Designing a minibinder against an Actinomycetota phosphoesterase

This site on a phosphoesterase from Actinomycetota mixes charge and grease at close quarters. Along one target strand, glutamates and an arginine alternate with leucines and a valine, and beside it lie a proline-containing loop and a short helix. A binder has to bury nonpolar surface while finding partners for the polar groups it covers. Every structure here is a model, and all statements about binding rest on calculation, with nothing measured.

Target sequence: MSTPDPSMRVAVLADTHRRADRAGDLPDAVFDLVRDADVILHAGDIVEQEVLDVLARHAPVHAVLGNNDPSLAGVLPERLEVELAGVRIGMVHDSGQAKGRAERLHGMFPEADVVVFGHSHIPWNETGVDGQLLFNPGSPTQRRRQPVATMGRLTLRDGVVEEATILPVVAA

Starting binder, 76 residues: MSWFARRGLEDYRVRKYFRDTDLLIEYDARSDAVYFYLRDPRRSDEYRLVGSMPAEEYLRLPPYDAGYQLERFVLR

Co-folded model of the target and the binder:
């Protein structure tokens, strides 16, 4: 048996935008990340269930509904909260405008230590109100105007976020 | 059995909020059960427990919308 209290490894994804026939075409870097994860969080814009099925082969997946997920309406929540290794995490796809984001997310998840979001495809790893971490992994498949595609990783232990890192997706 | 139950993560909890149906679905590893709450439209942000089931039973349900699960627990 594992020792009590190992660090929990969390893969954080958003805005993967993959239809069912392309669900296996996520970048290799995404699979390297999720292979080692204890939990996968997906902040929405998944497009179709098959992407979640592919990810779920590696670890439990918690996901929220994005604005491009009509086929998942009623299946996925618009908002969720999860407590992992003593860390309270809120997740929602669209944080709203960048102006006032920290206050808005704190109002939505007043007890969360971390709020994960997506939508903008812009990685975000900053402290908000009262030390709340605001974390957008970016998109591993649709970088838009970002220099590279990205994904995220959290390492959690005993109520502490030991690591919160935006990882580049270095495609072959 | 859920991944979390197999790992003995007793303080693990997940809450999922469905706006269109006013449903909150909560998994709690301490009981290994899923709880269903309904938001009272007359009392903003207040949720009332309306049902529960073991996690194994919940995972065998069709993974359809929250409305279907609501009908099985609330409207029956």
């Amino acid at each position: 048996m594992s020792t009590p209290d190992p660090s929990m490894r969390v893969a954080v994804l958003a805005d993967t935008h993959r239809r069912a026939d392309r669900a296996g075409d996520l970048p290799d870097a995404v699979f390297d990340l999720v292979r080692d994860a204890d939990v996968i969080l997906h902040a929405g814009d998944i497009v179709e269930q098959e992407v979640l099925d592919v990810l779920a082969r590696h670890a439990p997946v918690h996901a929220v509904l994005g604005n491009n997920d009509p086929s998942l309406a009623g299946v996925l929540p618009e908002r969720l909260e999860v407590e992992l290794a003593g860390v309270r995490i809120g997740m929602v796809h669209d944080s709203g405008q960048a102006k006032g984001r920290a206050e808005r997310l704190h109002g939505m998840f007043p007890e969360a230590d971390v709020v994960v979001f997506g939508h903008s495809h812009i990685p975000w790893n900053e402290t908000g109100v009262d030390g709340q971490l605001l974390f957008n992994p970016g998109s591993p498949t649709q970088r838009r105007r970002q220099p590279v595609a990205t994904m995220g990783r959290l390492t959690l232990r005993d109520g502490v976020v030991e690591e919160a890192t935006i990882l580049p997706v270095v495609a072959a | 059995m859920s991944w979390f139950a197999r790992r003995g993560l007793e303080d693990y909890r997940v809450r999922k909020y469905f706006r269109d149906t006013d449903l909150l679905i909560e998994y709690d590893a301490r009981s290994d059960a899923v709880y269903f709450y309904l938001r009272d439209p007359r009392r903003s942000d207040e949720y009332r427990l309306v049902g529960s089931m073991p996690a194994e039973e919940y995972l065998r349900l069709p993974p359809y919308d929250a409305g279907y699960q609501l009908e099985r627990f609330v409207l029956r």

In the starting model, the binder's first strand pairs with target E78, R79, E81 and E83 through backbone hydrogen bonds. W3 and F4, in the binder's first helix, rest on a patch around target V39. Mutations always refer to the binder, and each variant is made from, and compared with, the best design so far.

Y17F, in the pairing strand, leaves computed binding about the same. The hydrogen bond to target E81 goes with the hydroxyl, but the ring still lies against R79 and E81, and the backbone bonds hold. The hydroxyl seems dispensable, though with no gain the tyrosine stays.

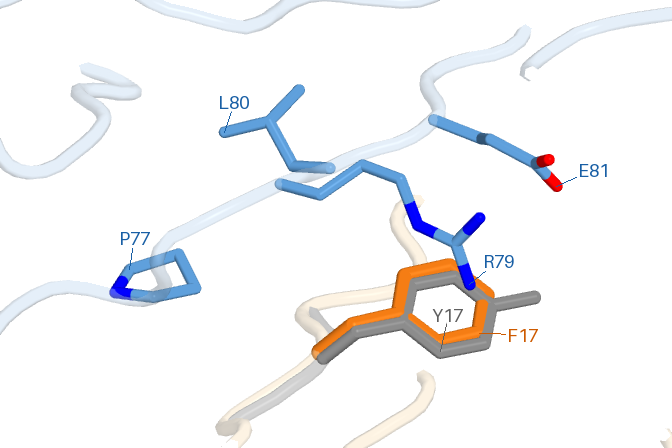
Y17F near target R79 and E81, with the old side chain gray, the new one orange and target residues blue, as in all the close-ups. These views use one predicted model apiece and draw its polar contacts as dashes; the discussion ignores those that don't recur across predictions.

F18I, one step along the strand, is predicted to bind worse. The phenylalanine covers target G74, L76 and P77, whereas the isoleucine variant cannot be placed reliably. Both side chains are nonpolar, so this loop may need the reach and flat face of a ring.

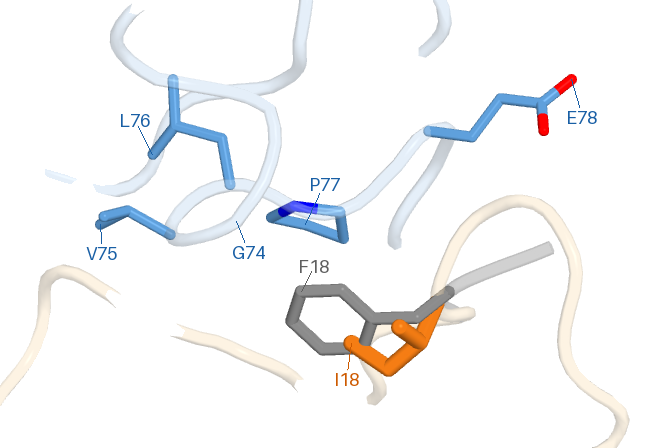
F18I beside the target loop from G74 to E78.

With F18Q, computed binding goes down. Glutamine keeps the contact with target P77 but gives up G74 and L76. The binder shifts, and its Y12 loses both a hydrogen bond to target H62 and contact with L84. A polar amide is probably a poor cover for this nonpolar spot.

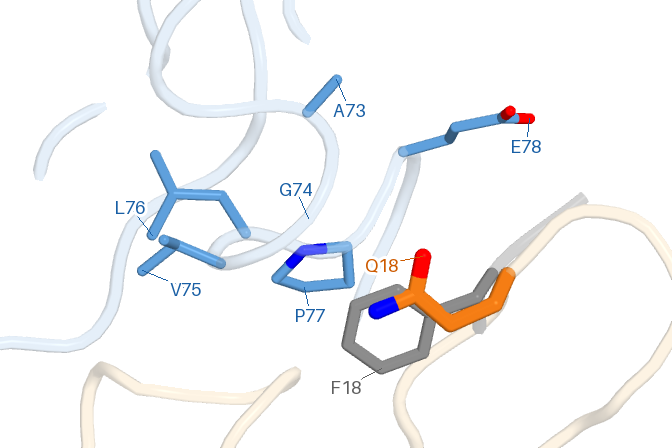
F18Q with target G74, L76 and P77.

F4H/R15E has a strongly negative predicted effect. Originally F4, in the first helix, touches target V39, and R15 pairs its backbone with target E81; the variant has no dependable docking. Histidine makes a nonpolar contact more polar, and glutamate brings an acid up to an acidic strand. Either could be responsible.

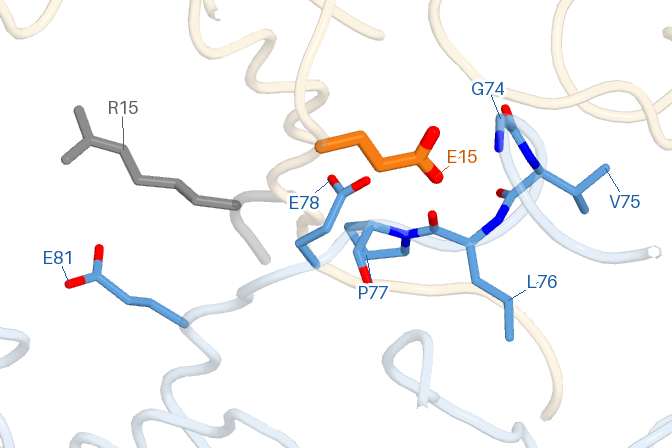
R15E near target E81, with the variant laid onto the earlier design's pose.

For P63L, predicted binding is essentially unchanged. This loop proline only grazes target V75, and leucine finds no lasting partner, so the extra nonpolar surface apparently goes unused. The proline is kept.

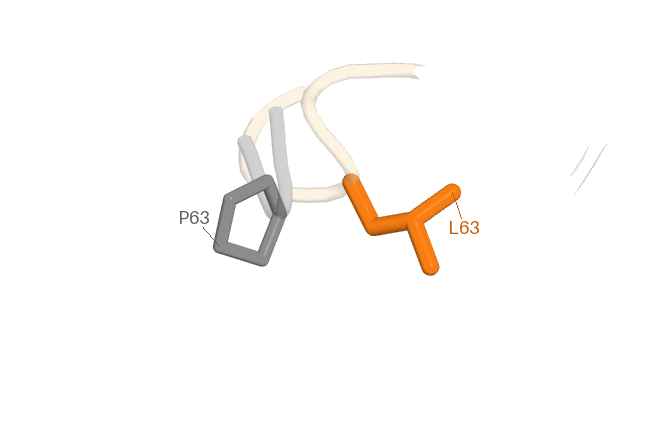
P63L, with no target residue close enough to be drawn.

R13Q/R15P is predicted to bind far more weakly. Both arginines are in the pairing strand, backbone-bonded to target E83 and E81 respectively, and no trustworthy complex emerges once they are replaced. Proline lacks a backbone NH and fits strands badly, making it a natural suspect. However, the variant also removes positive charges next to target glutamates, and the effects cannot be separated.

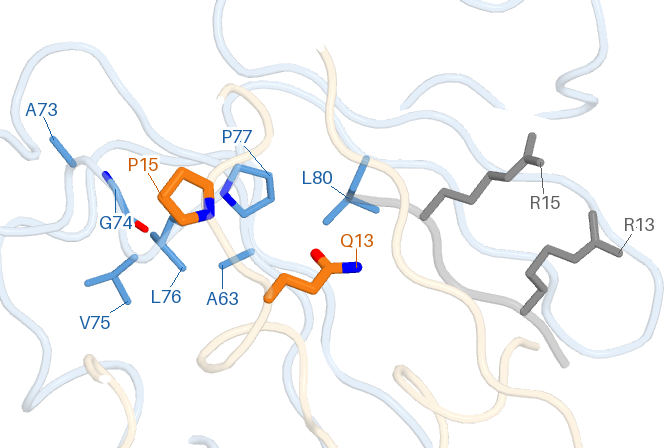
R13Q/R15P laid onto the earlier design's pose, with target residues including L76, P77 and L80.

F18G lowers computed binding. Glycine leaves no side chain to cover target G74, L76 and P77, and the binder's position becomes uncertain. Together with the isoleucine and glutamine results, this suggests that the aromatic ring itself matters here.

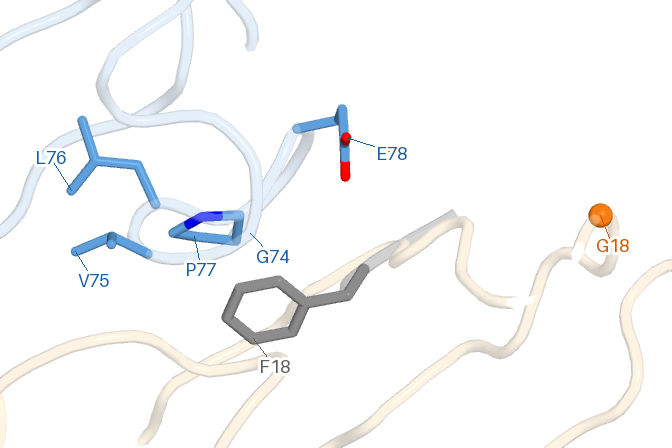
F18G laid onto the earlier design's pose, next to target G74, L76 and P77.

Computed binding drops sharply with V14N. The valine sits mid-strand against target H62 and V82, while the asparagine version yields no convincing arrangement. Valine favors strands and buries easily. Asparagine does neither well, which plausibly explains why one small residue counts for so much.

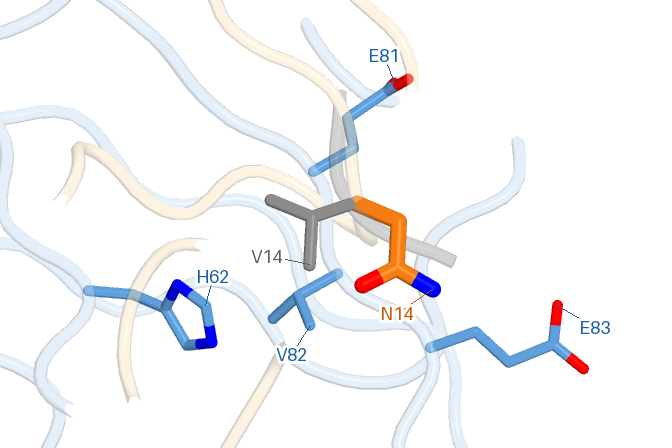
V14N laid onto the earlier design's pose, facing target H62 and V82.

R7K, in the first helix, makes no real difference to predicted binding. Arginine only brushes target D38, and lysine keeps the charge without forming a persistent contact. There seems little to lose at this edge, and R7 remains.

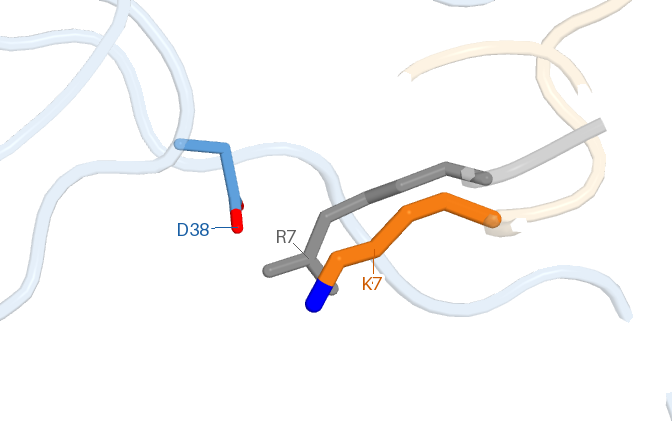
R7K near target D38.

The predicted effect of A66D is negative. This alanine, in the binder's third helix, makes glancing contact with target G74, and with aspartate the docking is no longer well defined. So light a contact explains little, though a carboxylate may be hard to accommodate near the target's backbone.

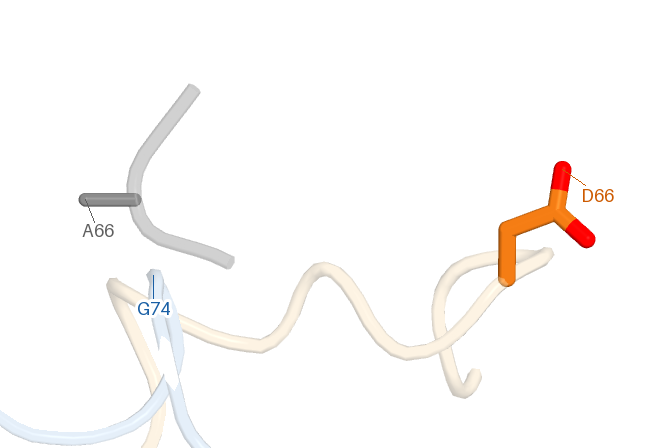
A66D laid onto the earlier design's pose, beside target G74.

K16R is predicted to bind better. Lysine and arginine both lie against target P77 from the pairing strand, and no new contact accounts for the gain. The broad guanidinium group may simply cover the proline more fully. This variant becomes the best design so far, and R16 is carried forward.

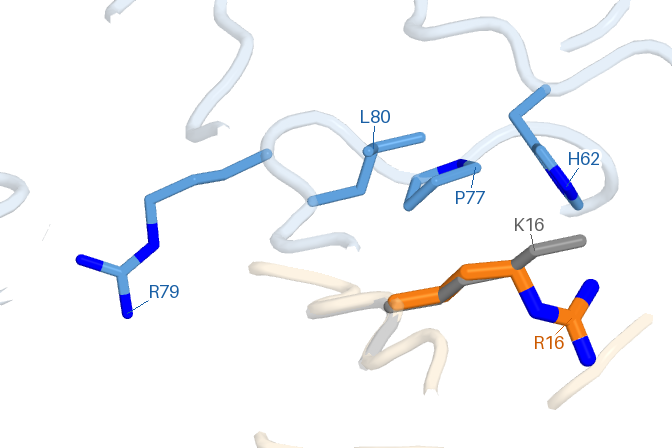
K16R with target P77 and nearby H62, R79 and L80.

F18Q/S31R is predicted to bind much worse. The ring on target G74, L76 and P77 is gone, and the model settles on no reliable complex. S31, in a loop, had no regular contact with the target. F18Q was already unfavorable alone, but the background now differs too, so the larger drop cannot be pinned on S31R.

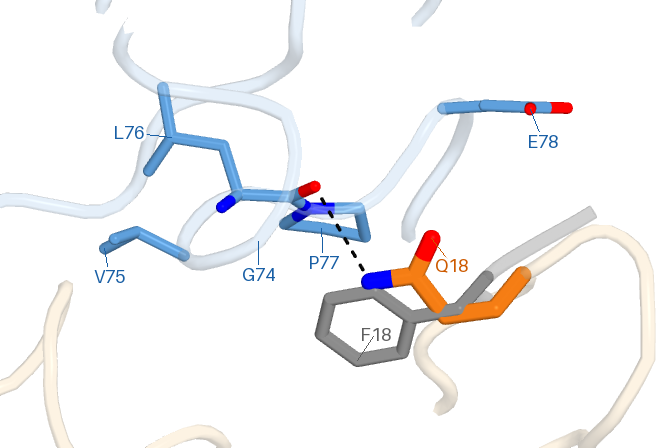
F18Q beside target G74, L76 and P77.

With Y17V/F18G, computed binding falls a long way. Neighboring strand positions lose their rings, one from target R79 and E81 and the other from the loop around P77, and the binder's placement is left in doubt. F18G was harmful on its own. Valine may add to that by covering less of the target strand, but it is not tested separately.

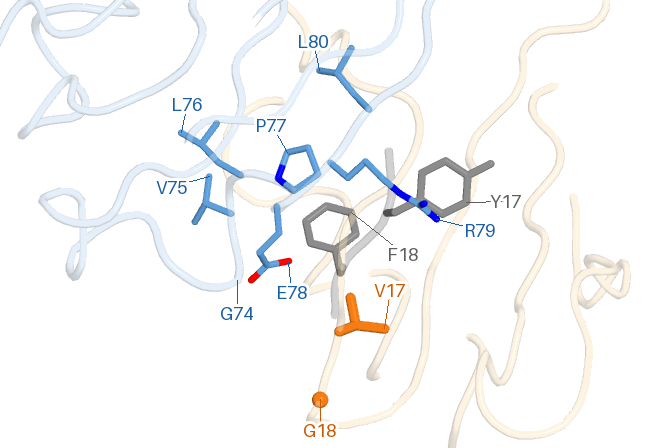
Y17V/F18G laid onto the earlier design's pose, along target residues G74 to L80.

R16Q/Y64L is predicted to bind much more tightly. Glutamine keeps the strand's contact with target P77. In the loop, Y64 only skimmed target V75, and L64 has no stable contact. The gains appear elsewhere: binder F4 reaches target L84, and binder D65 and Y68 meet target V75 and Q49 respectively. The helices may be seating better, but neither mutation can be credited alone. Both are carried forward in the new best design so far.

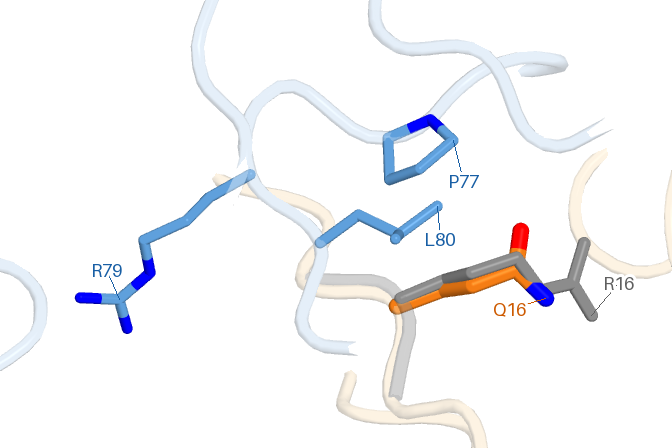
R16Q with target P77, R79 and L80.

D11R/Q16Y sends computed binding down. Locally it looks attractive. D11, in the loop before the pairing strand, sat near the like charge of target E83 and hydrogen-bonded to the G86 backbone; arginine trades these for a salt bridge to E83. Y16 keeps target P77 and adds L80 and a hydrogen bond to H62. But the binder shifts, and its F4 leaves target V39, P60 and L84, a loss that may outweigh the new contacts.

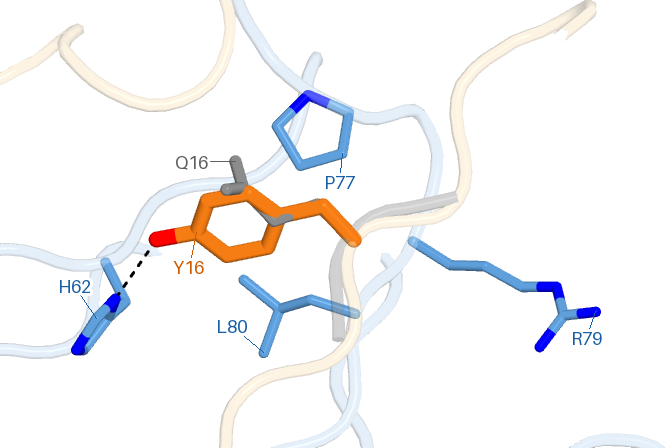
Q16Y among target H62, P77 and L80.

The predicted effect of R13D/R30K is large and negative. In this background, strand residue R13 forms a salt bridge with target E83. Aspartate keeps the backbone bond but loses the bridge, while the loop change R30K gives up only a faint touch on E83. The binder moves, with W3 coming off target P60 and F4 off V39 and L84. Charge reversal is the likelier cause, though it is not isolated.

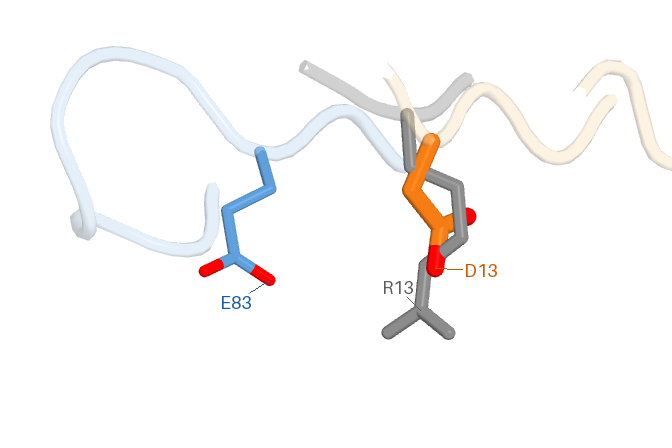
R13D next to target E83.

F73R, in the third helix, is predicted to bind more weakly. Phenylalanine sits on a nonpolar patch formed by target L52, A56 and V61, whereas arginine makes no sustained contact, presumably because its charge prefers water. The binder shifts, and its F4 again loses target V39 and L84.

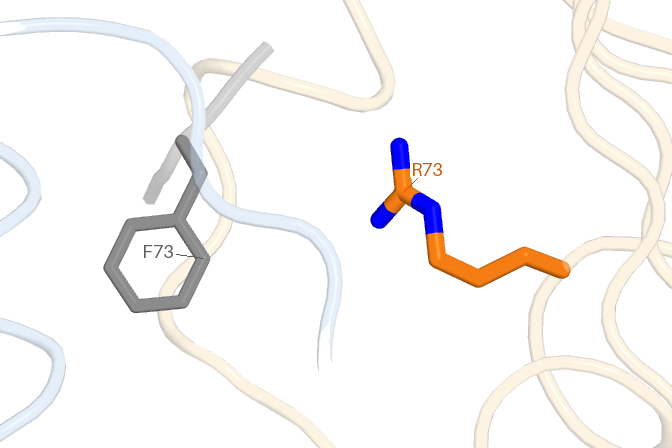
F73R with the old binder laid onto the new pose and no target residue close enough to be drawn.

Q69R reduces computed binding. From the third helix, glutamine fits against target H62, A63 and L76 and hydrogen-bonds to the A63 backbone. Arginine merely grazes target V75, and binder F4 and Y68 lose contacts too. The niche seems suited to a neutral amide, with arginine too long or too costly to bury.

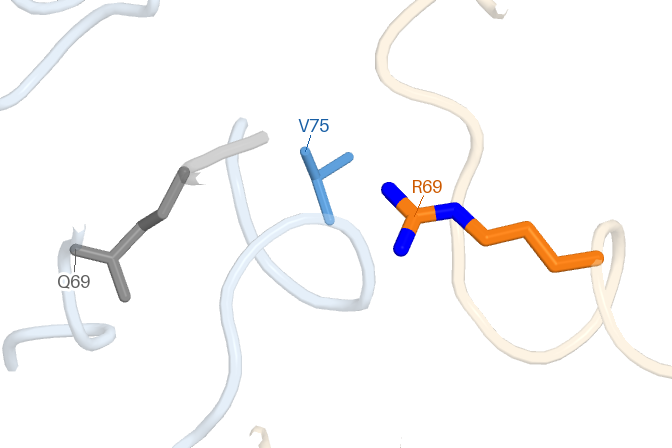
Q69R near target V75, with the old binder laid onto the new pose.

The best design overall is the R16Q/Y64L variant, which differs from the start by K16Q/Y64L. It is predicted to bind far better than the starting binder, and its interface is modelled with confidence.

Final binder: MSWFARRGLEDYRVRQYFRDTDLLIEYDARSDAVYFYLRDPRRSDEYRLVGSMPAEEYLRLPPLDAGYQLERFVLR

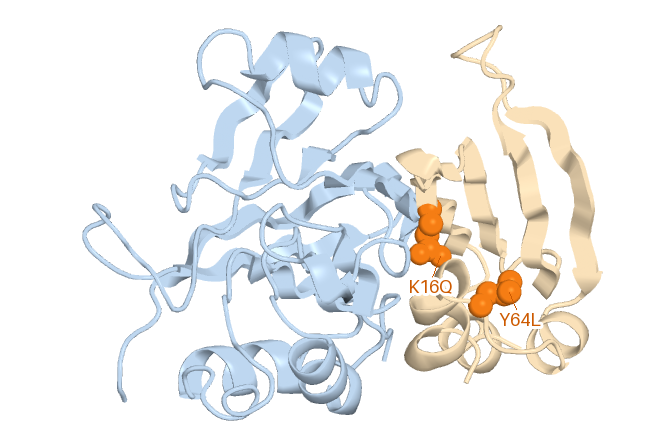
The final complex, with the target pale blue, the binder pale orange and side chains that differ from the start as orange spheres.

For this target, the predictions favor a binder strand that pairs along target E78 to E83, flanked by helices that cover the nonpolar patches. In that strand, they favor a nonpolar, strand-forming V14 against target H62 and V82, and an aromatic F18 on target G74, L76 and P77. Binder position 17 accepts either tyrosine or phenylalanine. R13 and R15 form salt bridges with target E83 and E81 in the final model, although they were only ever changed in double mutants. At binder position 16, arginine beats lysine, and glutamine does best in company with L64.

In the helices, the models favor a neutral Q69 bonded to the target's A63 backbone, a large nonpolar F73 on target L52, A56 and V61, and alanine over aspartate at binder position 66. Binder F4 should stay on target V39 and L84, since several weaker predictions share the loss of those contacts. Binder positions 7 and 63 tolerate the swaps tried.

The predictions argue against acids or proline at binder positions 13 and 15, polar residues at 14 and 18, and arginine at 69 or 73. They also warn against accepting a new salt bridge or hydrogen bond when it comes with the loss of nonpolar contacts elsewhere.